# Reading a nanobody's interface with a PqqD family protein

The starting design is a 112-residue nanobody that meets its target, a PqqD family protein from Halomonas, mainly through its CDR2 loop. Every structure and outcome here is a prediction, and none rests on a binding measurement.

Target sequence: MMINSGSIVRRNPVIIAAGVDEEIVMMSSDCGQYFGLSSVAAHIWRLMEEPVRIDTLVELLCEHYDIDPASCEADTLDFAKKMLDAGLFEEINY

Starting nanobody: EVQLVESGGGLVQAGGSLRLSCVASGITISRNELAWYRQPPGNERDWVATIYMGLATYADSVKGRFTVSRDNAKNTLYLQMNSLEPEDTATYYCWDEDAGIWGQGTLVTVSS

Predicted starting complex, target first:
Amino acid sequence: MMINSGSIVRRNPVIIAAGVDEEIVMMSSDCGQYFGLSSVAAHIWRLMEEPVRIDTLVELLCEHYDIDPASCEADTLDFAKKMLDAGLFEEINY
Amino acid sequence: EVQLVESGGGLVQAGGSLRLSCVASGITISRNELAWYRQPPGNERDWVATIYMGLATYADSVKGRFTVSRDNAKNTLYLQMNSLEPEDTATYYCWDEDAGIWGQGTLVTVSS
Repeated sequence: MMINSGSIVRRNPVIIAAGVDEEIVMMSSDCGQYFGLSSVAAHIWRLMEEPVRIDTLVELLCEHYDIDPASCEADTLDFAKKMLDAGLFEEINY
Repeated sequence: EVQLVESGGGLVQAGGSLRLSCVASGITISRNELAWYRQPPGNERDWVATIYMGLATYADSVKGRFTVSRDNAKNTLYLQMNSLEPEDTATYYCWDEDAGIWGQGTLVTVSS
């Protein structure tokens, strides 16, 4: 899956999610896969009531890491790709 | 020296709980893709759970019973195992995908 910092993502509507303390427990309604979100990932999920650009995700995640900006951006793009590959995010193309 | 060291294994009765730890030294694991695997006696090593940047995924055989987490301040990966079954008996290994290293393993025995 090819994405970049200008890509727009949203929560995949097939995901059933429930909060448990500070974490989120998740299941895909169409294939039954089971996931957990914690830490900054859970916070990002809760903030995504609307679609978000990947560069916004970069900003949010890099606030939680004290590392060089290029490494932080690379990690955030990889995180977004993993969320898309897992089916938790879905890309919006206009 | 870069090392992963598992602990917390032991003998537990079915229905019980255990918490495994994997302490990393010589590397910082906070941004790494980390996993738990297990090797039942006489069998191959099977994937159990993975965590990356707060996203946790689980094998079907453990979903709802096991929880993987990470404490970055302690450079430690955890596996909370609840509702243990005899089929969970195995040596549990932690794996750092980025560093390409395994821990030495910790034995979990679940008795009926």

Numbering is sequential along each chain, rather than by an antibody scheme. In CDR2, the backbones of G54 and A56 hydrogen-bond to those of target S38 and G36, while T57 and Y58 lie against target F35 and Y34. Binder Y52, M53 and L55 cover a neighbouring surface that includes target L37 and the helix bearing F79 and M83. In CDR1, R31 and E33 form salt bridges with target D75 and K82. Framework K63 reaches target G32 and Y34.

All substitutions are in the binder. Each variant is compared with the parent sequence, the best design up to that point.

## Y52Q

Problem: What happens when Y52 in CDR2 becomes glutamine?

Solution: Computed binding goes down. The tyrosine hydrogen-bonds to target D78 and rests against D78, F79 and K82. Glutamine can also donate a hydrogen bond but lacks the broad ring, which may be what matters. The variant has no reliable pose to confirm this.

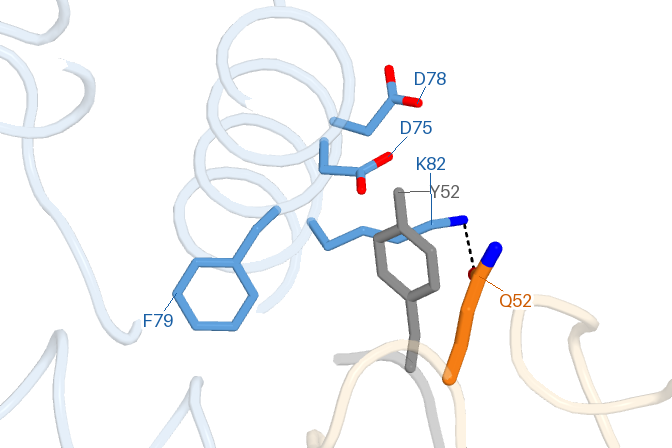
Y52Q beside target D78, F79 and K82, with the old side chain gray, the new one orange and target residues blue. Dashes in these pictures mark polar contacts in a single prediction; some don't hold up in repeat predictions, and the text doesn't count them.

## S30L, M53Y, G54Y, L55Y

Problem: How does the design respond to leucine in CDR1 and three consecutive tyrosines in CDR2?

Solution: It is far less likely to bind, by the model, and its placement becomes uncertain. S30 only grazes target Y65, but M53 and L55 fit against target F79 and M83 respectively, and G54 sits at the backbone pairing. The added rings plausibly crowd this area, though none can be blamed individually.

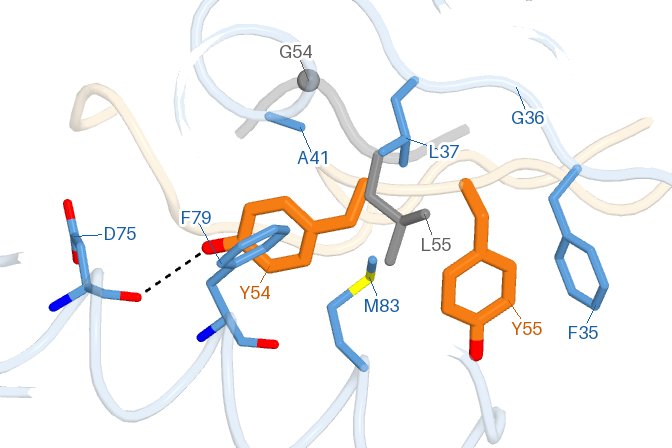
L55Y and G54Y near target L37, A41, F79 and M83.

## Y58R

Problem: Can arginine stand in for Y58 at the end of CDR2?

Solution: The substitution is predicted to be strongly deleterious. Y58 lies against target Y34, and a flexible, charged chain may be a poor replacement for that aromatic contact. No dependable pose shows where the arginine goes.

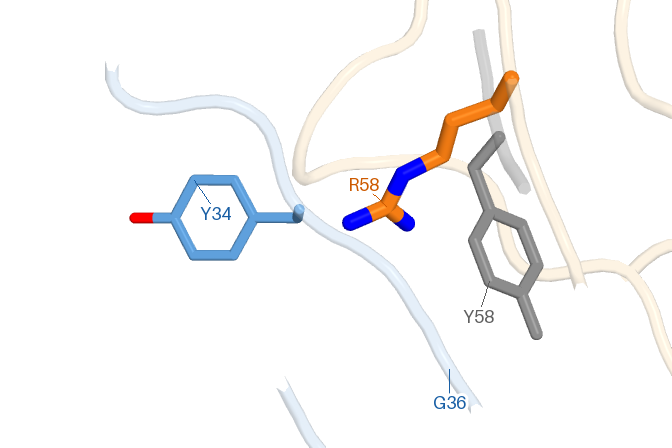
Y58R next to target Y34 and G36.

## R31F, Y52F, L55N, Y58H

Problem: What follows from these four substitutions across CDR1 and CDR2?

Solution: The modelled interaction gets weaker, with no settled pose. F31 cannot keep the salt bridge to target D75, and F52 lacks the hydroxyl that bonds to D78. N55 brings a polar group to target L37 and M83, while H58 offers Y34 a smaller ring. Their separate effects are unresolved.

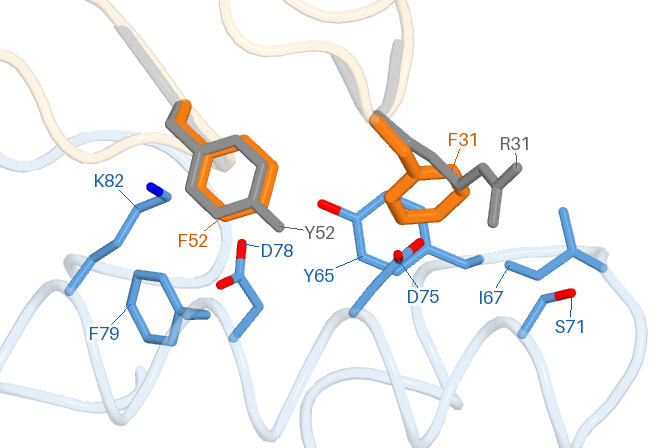
R31F and Y52F near target Y65, D75 and D78, with the variant laid onto the parent's pose.

## S30H, R31H, Y52L, L55P

Problem: How do two histidines in CDR1 fare alongside leucine and proline in CDR2?

Solution: Computed binding falls sharply, and the model cannot place the variant with assurance. Histidine is shorter than R31 and mostly uncharged, so it is a doubtful partner for target D75. The ring at 52 also goes, and proline may distort the loop beside its backbone bonds. Any of these could contribute.

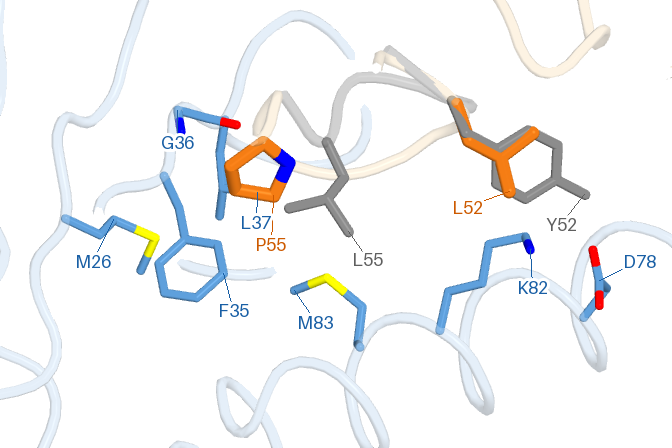
L55P and Y52L near target L37, D78, K82 and M83, superposed on the parent's pose.

## Y52F, M53E, A56T, E97N

Problem: What is the effect of three CDR2 substitutions together with E97N in CDR3?

Solution: The set is predicted to be highly deleterious and yields no trustworthy pose. M53 lies among target Y65, D75 and F79, where glutamate could be both partly buried and repelled by D75. That is only one candidate, since T56 also adds branching beside target G36 and F52 drops a hydroxyl. E97 has no steady target contact to lose.

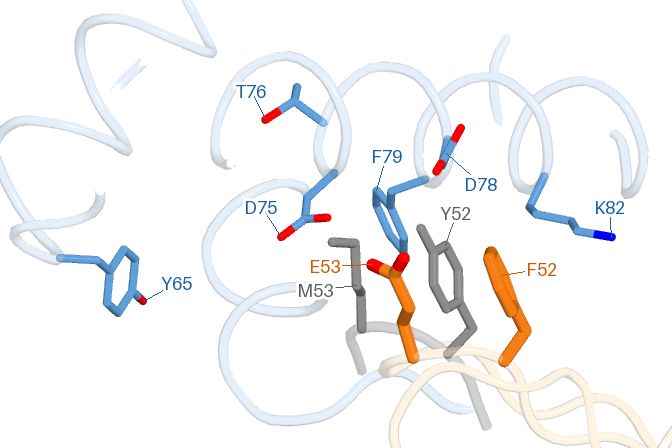
M53E and Y52F among target Y65, D75, D78 and F79.

## S30V, Y52L, M53G, L55I

Problem: Does the interface suit valine, leucine, glycine and isoleucine at these positions?

Solution: By the model, binding becomes much less likely. Glycine removes the side chain that M53 sets against target F79, L52 gives up a ring, and I55 changes the shape presented to target L37 and M83. Poorer packing is a reasonable guess, but the variant's position is too uncertain to check it.

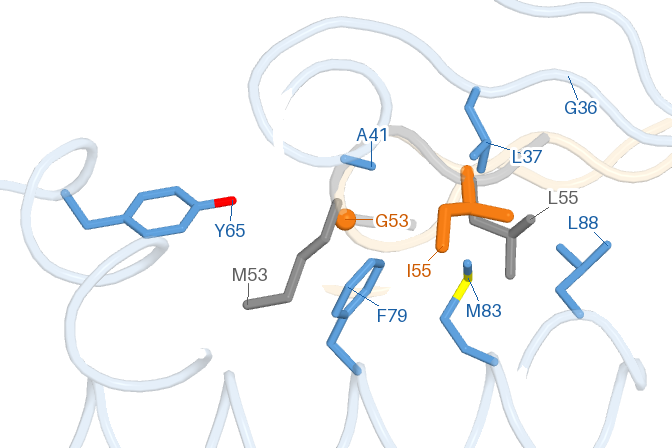
L55I and M53G near target L37, Y65, F79 and M83, overlaid on the parent's pose.

## S30Y, Y52R, A56G, Y58F

Problem: What happens when these four substitutions are combined?

Solution: Computed binding declines, and no clear pose emerges. R52 could in principle pair with target D78, but it also brings positive charge near K82. G56 loses the methyl group beside target G36 and may loosen the loop. These effects cannot be separated from those of Y30 and F58.

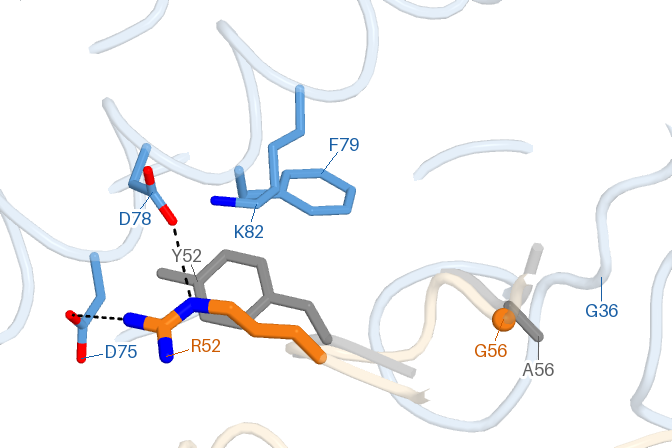
Y52R and A56G with target G36, D78, F79 and K82.

## Y52L

Problem: What does leucine at position 52 do on its own?

Solution: The modelled interaction gets much weaker, and the pose is unresolved. Leucine is hydrophobic, but it can neither bond to target D78 nor offer F79 and K82 a flat face. Together with Y52Q, this suggests that the ring's shape matters. Y52L alone might account for the decline of the earlier variants containing it.

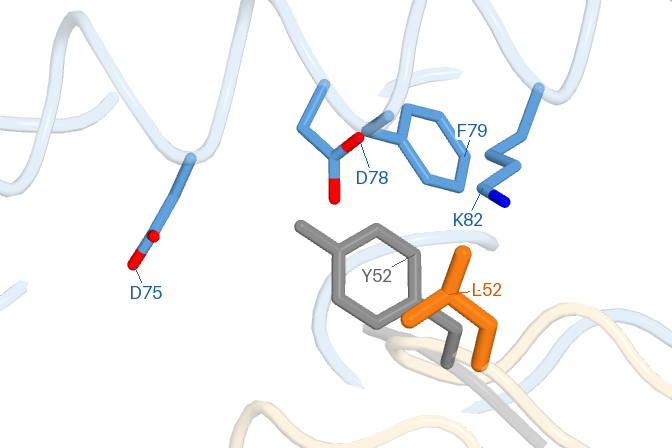
Y52L facing target D78, F79 and K82.

## S30R, G54D, A56Y, T57W

Problem: How does the design fare with arginine in CDR1 and three larger residues in CDR2?

Solution: Computed binding goes up greatly, and this variant becomes the parent sequence. R30 forms a salt bridge with target D75, while R31 now pairs with both D75 and D78. D54 keeps the backbone bond to target S38, nestles against S38 and A41, and hydrogen-bonds to the backbone of V40. Aspartate suits such a spot, because the start of a helix exposes backbone NH groups.

Y56 retains the backbone bond to target G36 and adds packing on L37 and E23, with a hydrogen bond to the latter. W57 spans target F35 and K82, where threonine reaches only F35. Meanwhile, Y52 loses its contacts with target D78 and F79. The gain probably comes from extending the interface around an intact backbone pairing, but no single substitution can claim it.

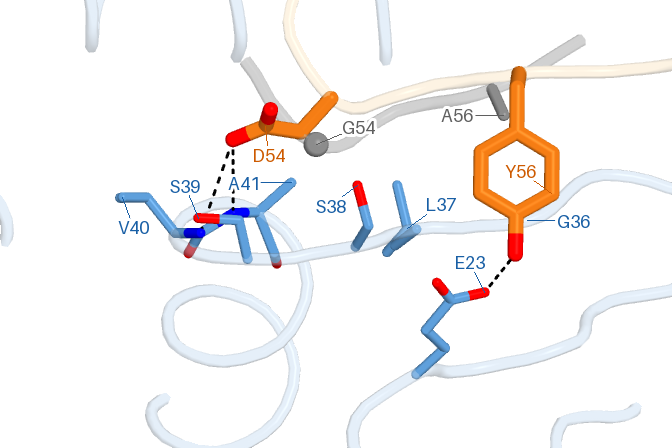
A56Y and G54D along target E23, G36, L37, S38, V40 and A41.

## R30M, R31H, D54S, L55E

Problem: What comes of replacing both CDR1 arginines and two CDR2 residues in the new parent?

Solution: The variant is far less likely to bind, by the model, and lacks a credible pose. It gives up the arginines paired with target D75 and D78 and shortens the side chain near V40. It also puts a charge where L55 now meets target F35, L37, K82, M83 and L88, a mostly hydrophobic pocket. Each is a plausible cost.

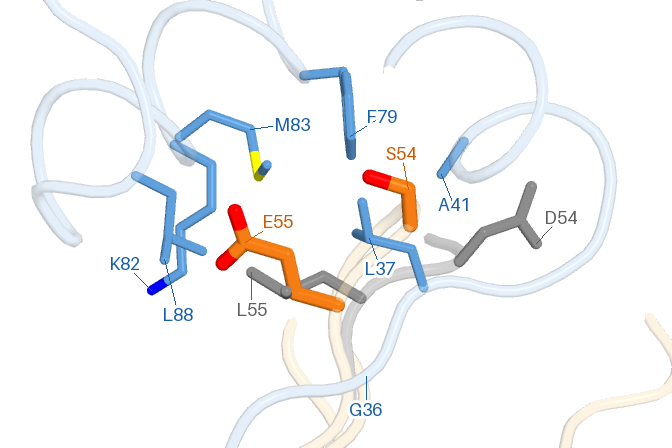
D54S and L55E near target L37, A41, M83 and L88, shown on the parent's pose.

## R31I, Y52W, D54L, Y56K

Problem: How do isoleucine, tryptophan, leucine and lysine do at these sites?

Solution: Together they are predicted to be severely deleterious. I31 cannot form salt bridges, and L54 has no side-chain acceptor for the backbone of target V40. K56 might pair with target E23 but sacrifices the ring against G36 and L37, while W52 adds bulk near K82. With no firm pose, the cause stays open.

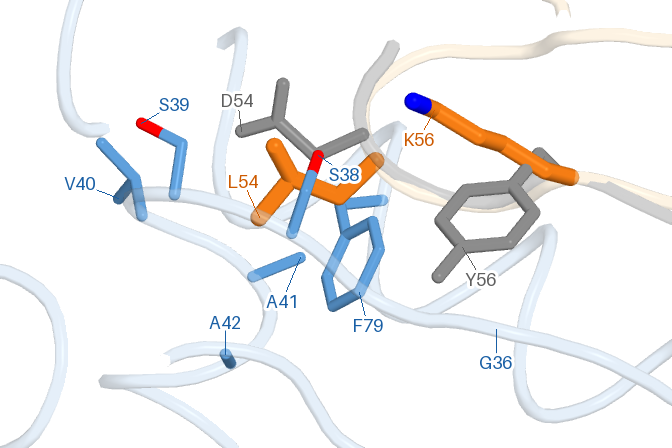
D54L and Y56K near target G36, S38, V40 and A41, placed on the parent's pose.

## Y52K

Problem: How does lysine at position 52 compare with the parent's tyrosine?

Solution: The modelled interaction gets weaker. K52 keeps the contact with target K82 and gains a salt bridge to D78, which binder M53 now touches too. However, R31 loses its own bridge to D78. The new ion pair appears merely to displace an existing one, at the price of the ring.

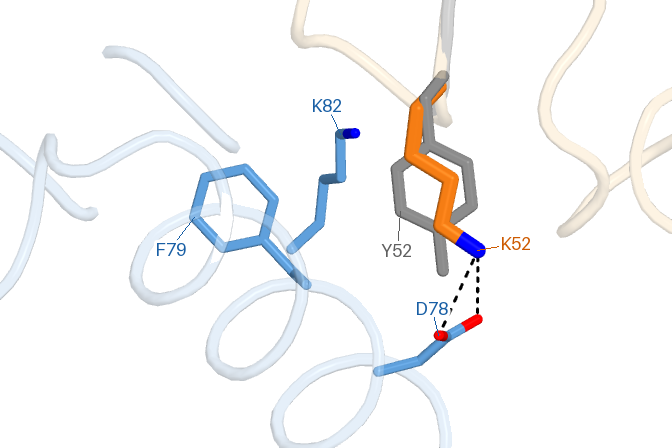
Y52K beside target D78, F79 and K82.

## L55Q

Problem: Can glutamine take the place of L55 in CDR2?

Solution: Computed binding drops steeply, leaving no well-defined pose. Glutamine is close to leucine in size, but its amide needs hydrogen-bond partners that the side chains of target F35, L37, M83 and L88 are poorly equipped to supply. The pocket seems to require a nonpolar occupant.

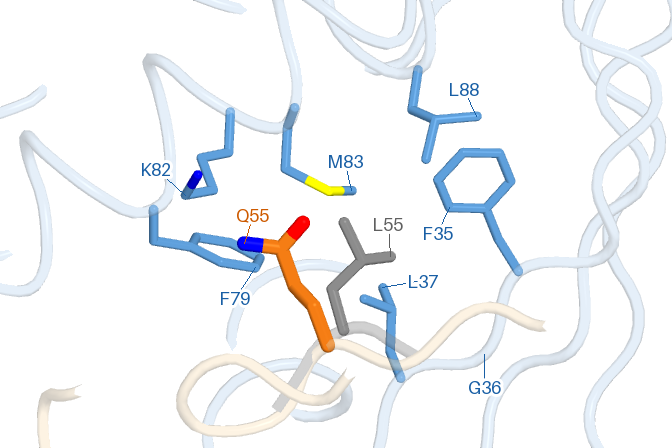
L55Q amid target F35, L37, M83 and L88.

## D54Q

Problem: What changes when D54 in CDR2 becomes glutamine?

Solution: Binding is much less likely, by the model. The backbone bond to target S38 survives, but Q54 hydrogen-bonds to the backbone of A41 instead of V40 and loses the packing on S38 and A41. A short, negatively charged side chain probably caps this helix end better than a longer, neutral one.

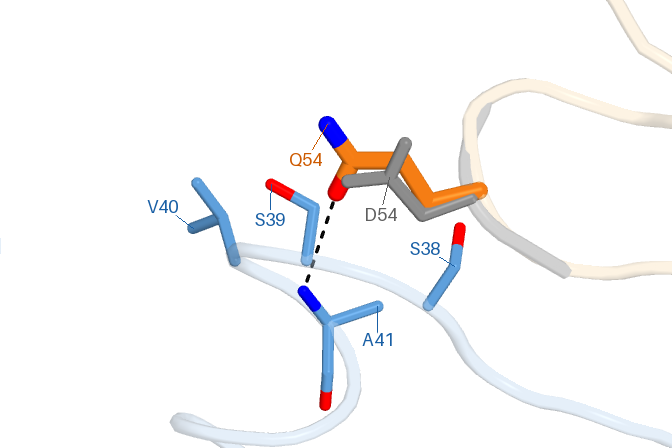
D54Q at target S38, S39, V40 and A41.

## Y52F

Problem: What does removing the hydroxyl of Y52 do in this parent?

Solution: The substitution is predicted to be beneficial and is carried into the parent sequence. Y52 here touches only target K82, having lost its hydrogen bond to D78. F52 packs against both. An unpaired hydroxyl is probably dispensable, while the ring remains useful. The earlier variants with Y52F carry other substitutions and derive from a parent in which that hydroxyl has a partner.

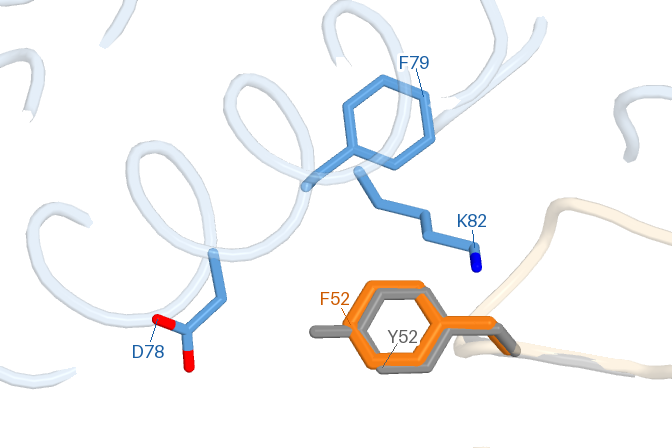
Y52F against target D78, F79 and K82.

## L55Y

Problem: How does tyrosine alone fare at position 55?

Solution: The modelled interaction gets far weaker, and the variant cannot be reliably placed. In this parent, L55 sits against target F35, L37 and M83. Tyrosine is longer, more rigid and polar at its tip, so it probably does not fit. With L55Q, this points to a pocket selective for both size and hydrophobicity.

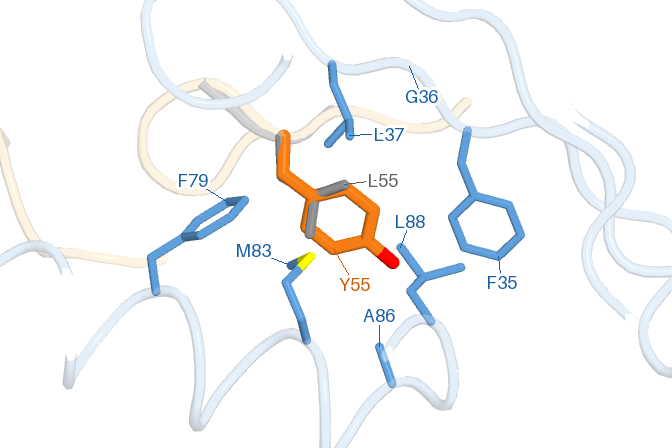
L55Y among target F35, L37, F79 and M83.

## The final design and what the target favors

The best design overall carries S30R, Y52F, G54D, A56Y and T57W. Its computed binding is far stronger than that of the start, and its interface is modelled with confidence.

Final nanobody: EVQLVESGGGLVQAGGSLRLSCVASGITIRRNELAWYRQPPGNERDWVATIFMDLYWYADSVKGRFTVSRDNAKNTLYLQMNSLEPEDTATYYCWDEDAGIWGQGTLVTVSS

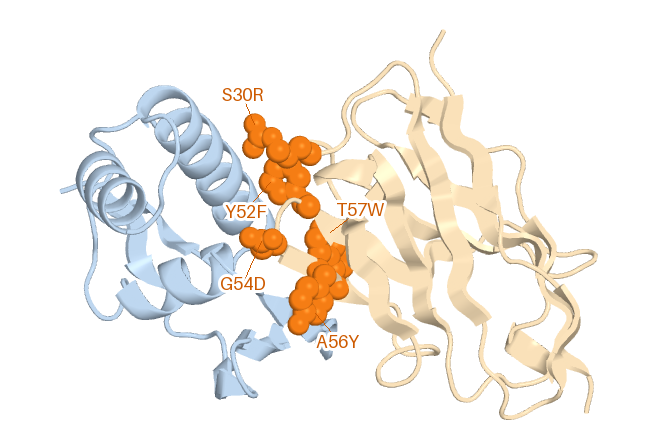
The whole final complex, with the target pale blue, the binder pale orange and side chains that differ from the start as orange spheres.

The predictions favor a CDR2 whose backbone pairs with target G36 and S38, flanked by closely fitting side chains. Single substitutions give the clearest support to three positions: a phenyl ring at 52 against target D78 and K82, aspartate at 54 by the helix start at V40, and leucine at 55 against F35, L37 and M83. Tyrosine is also preferred to arginine at 58 in the starting design, although its final contact is a backbone hydrogen bond with target Q33.

Other features have support only in combination. These are arginines at 30 and 31 for target D75 and D78, tyrosine at 56 reaching E23, and tryptophan at 57 across Q33, F35 and K82. Binder E33 keeps its salt bridge with target K82, and M53 stays against D75 and F79.

The predictions disfavor polar or oversized residues at 55, a longer neutral amide at 54, non-aromatic replacements at 52, and a new charge that competes for an already paired target residue.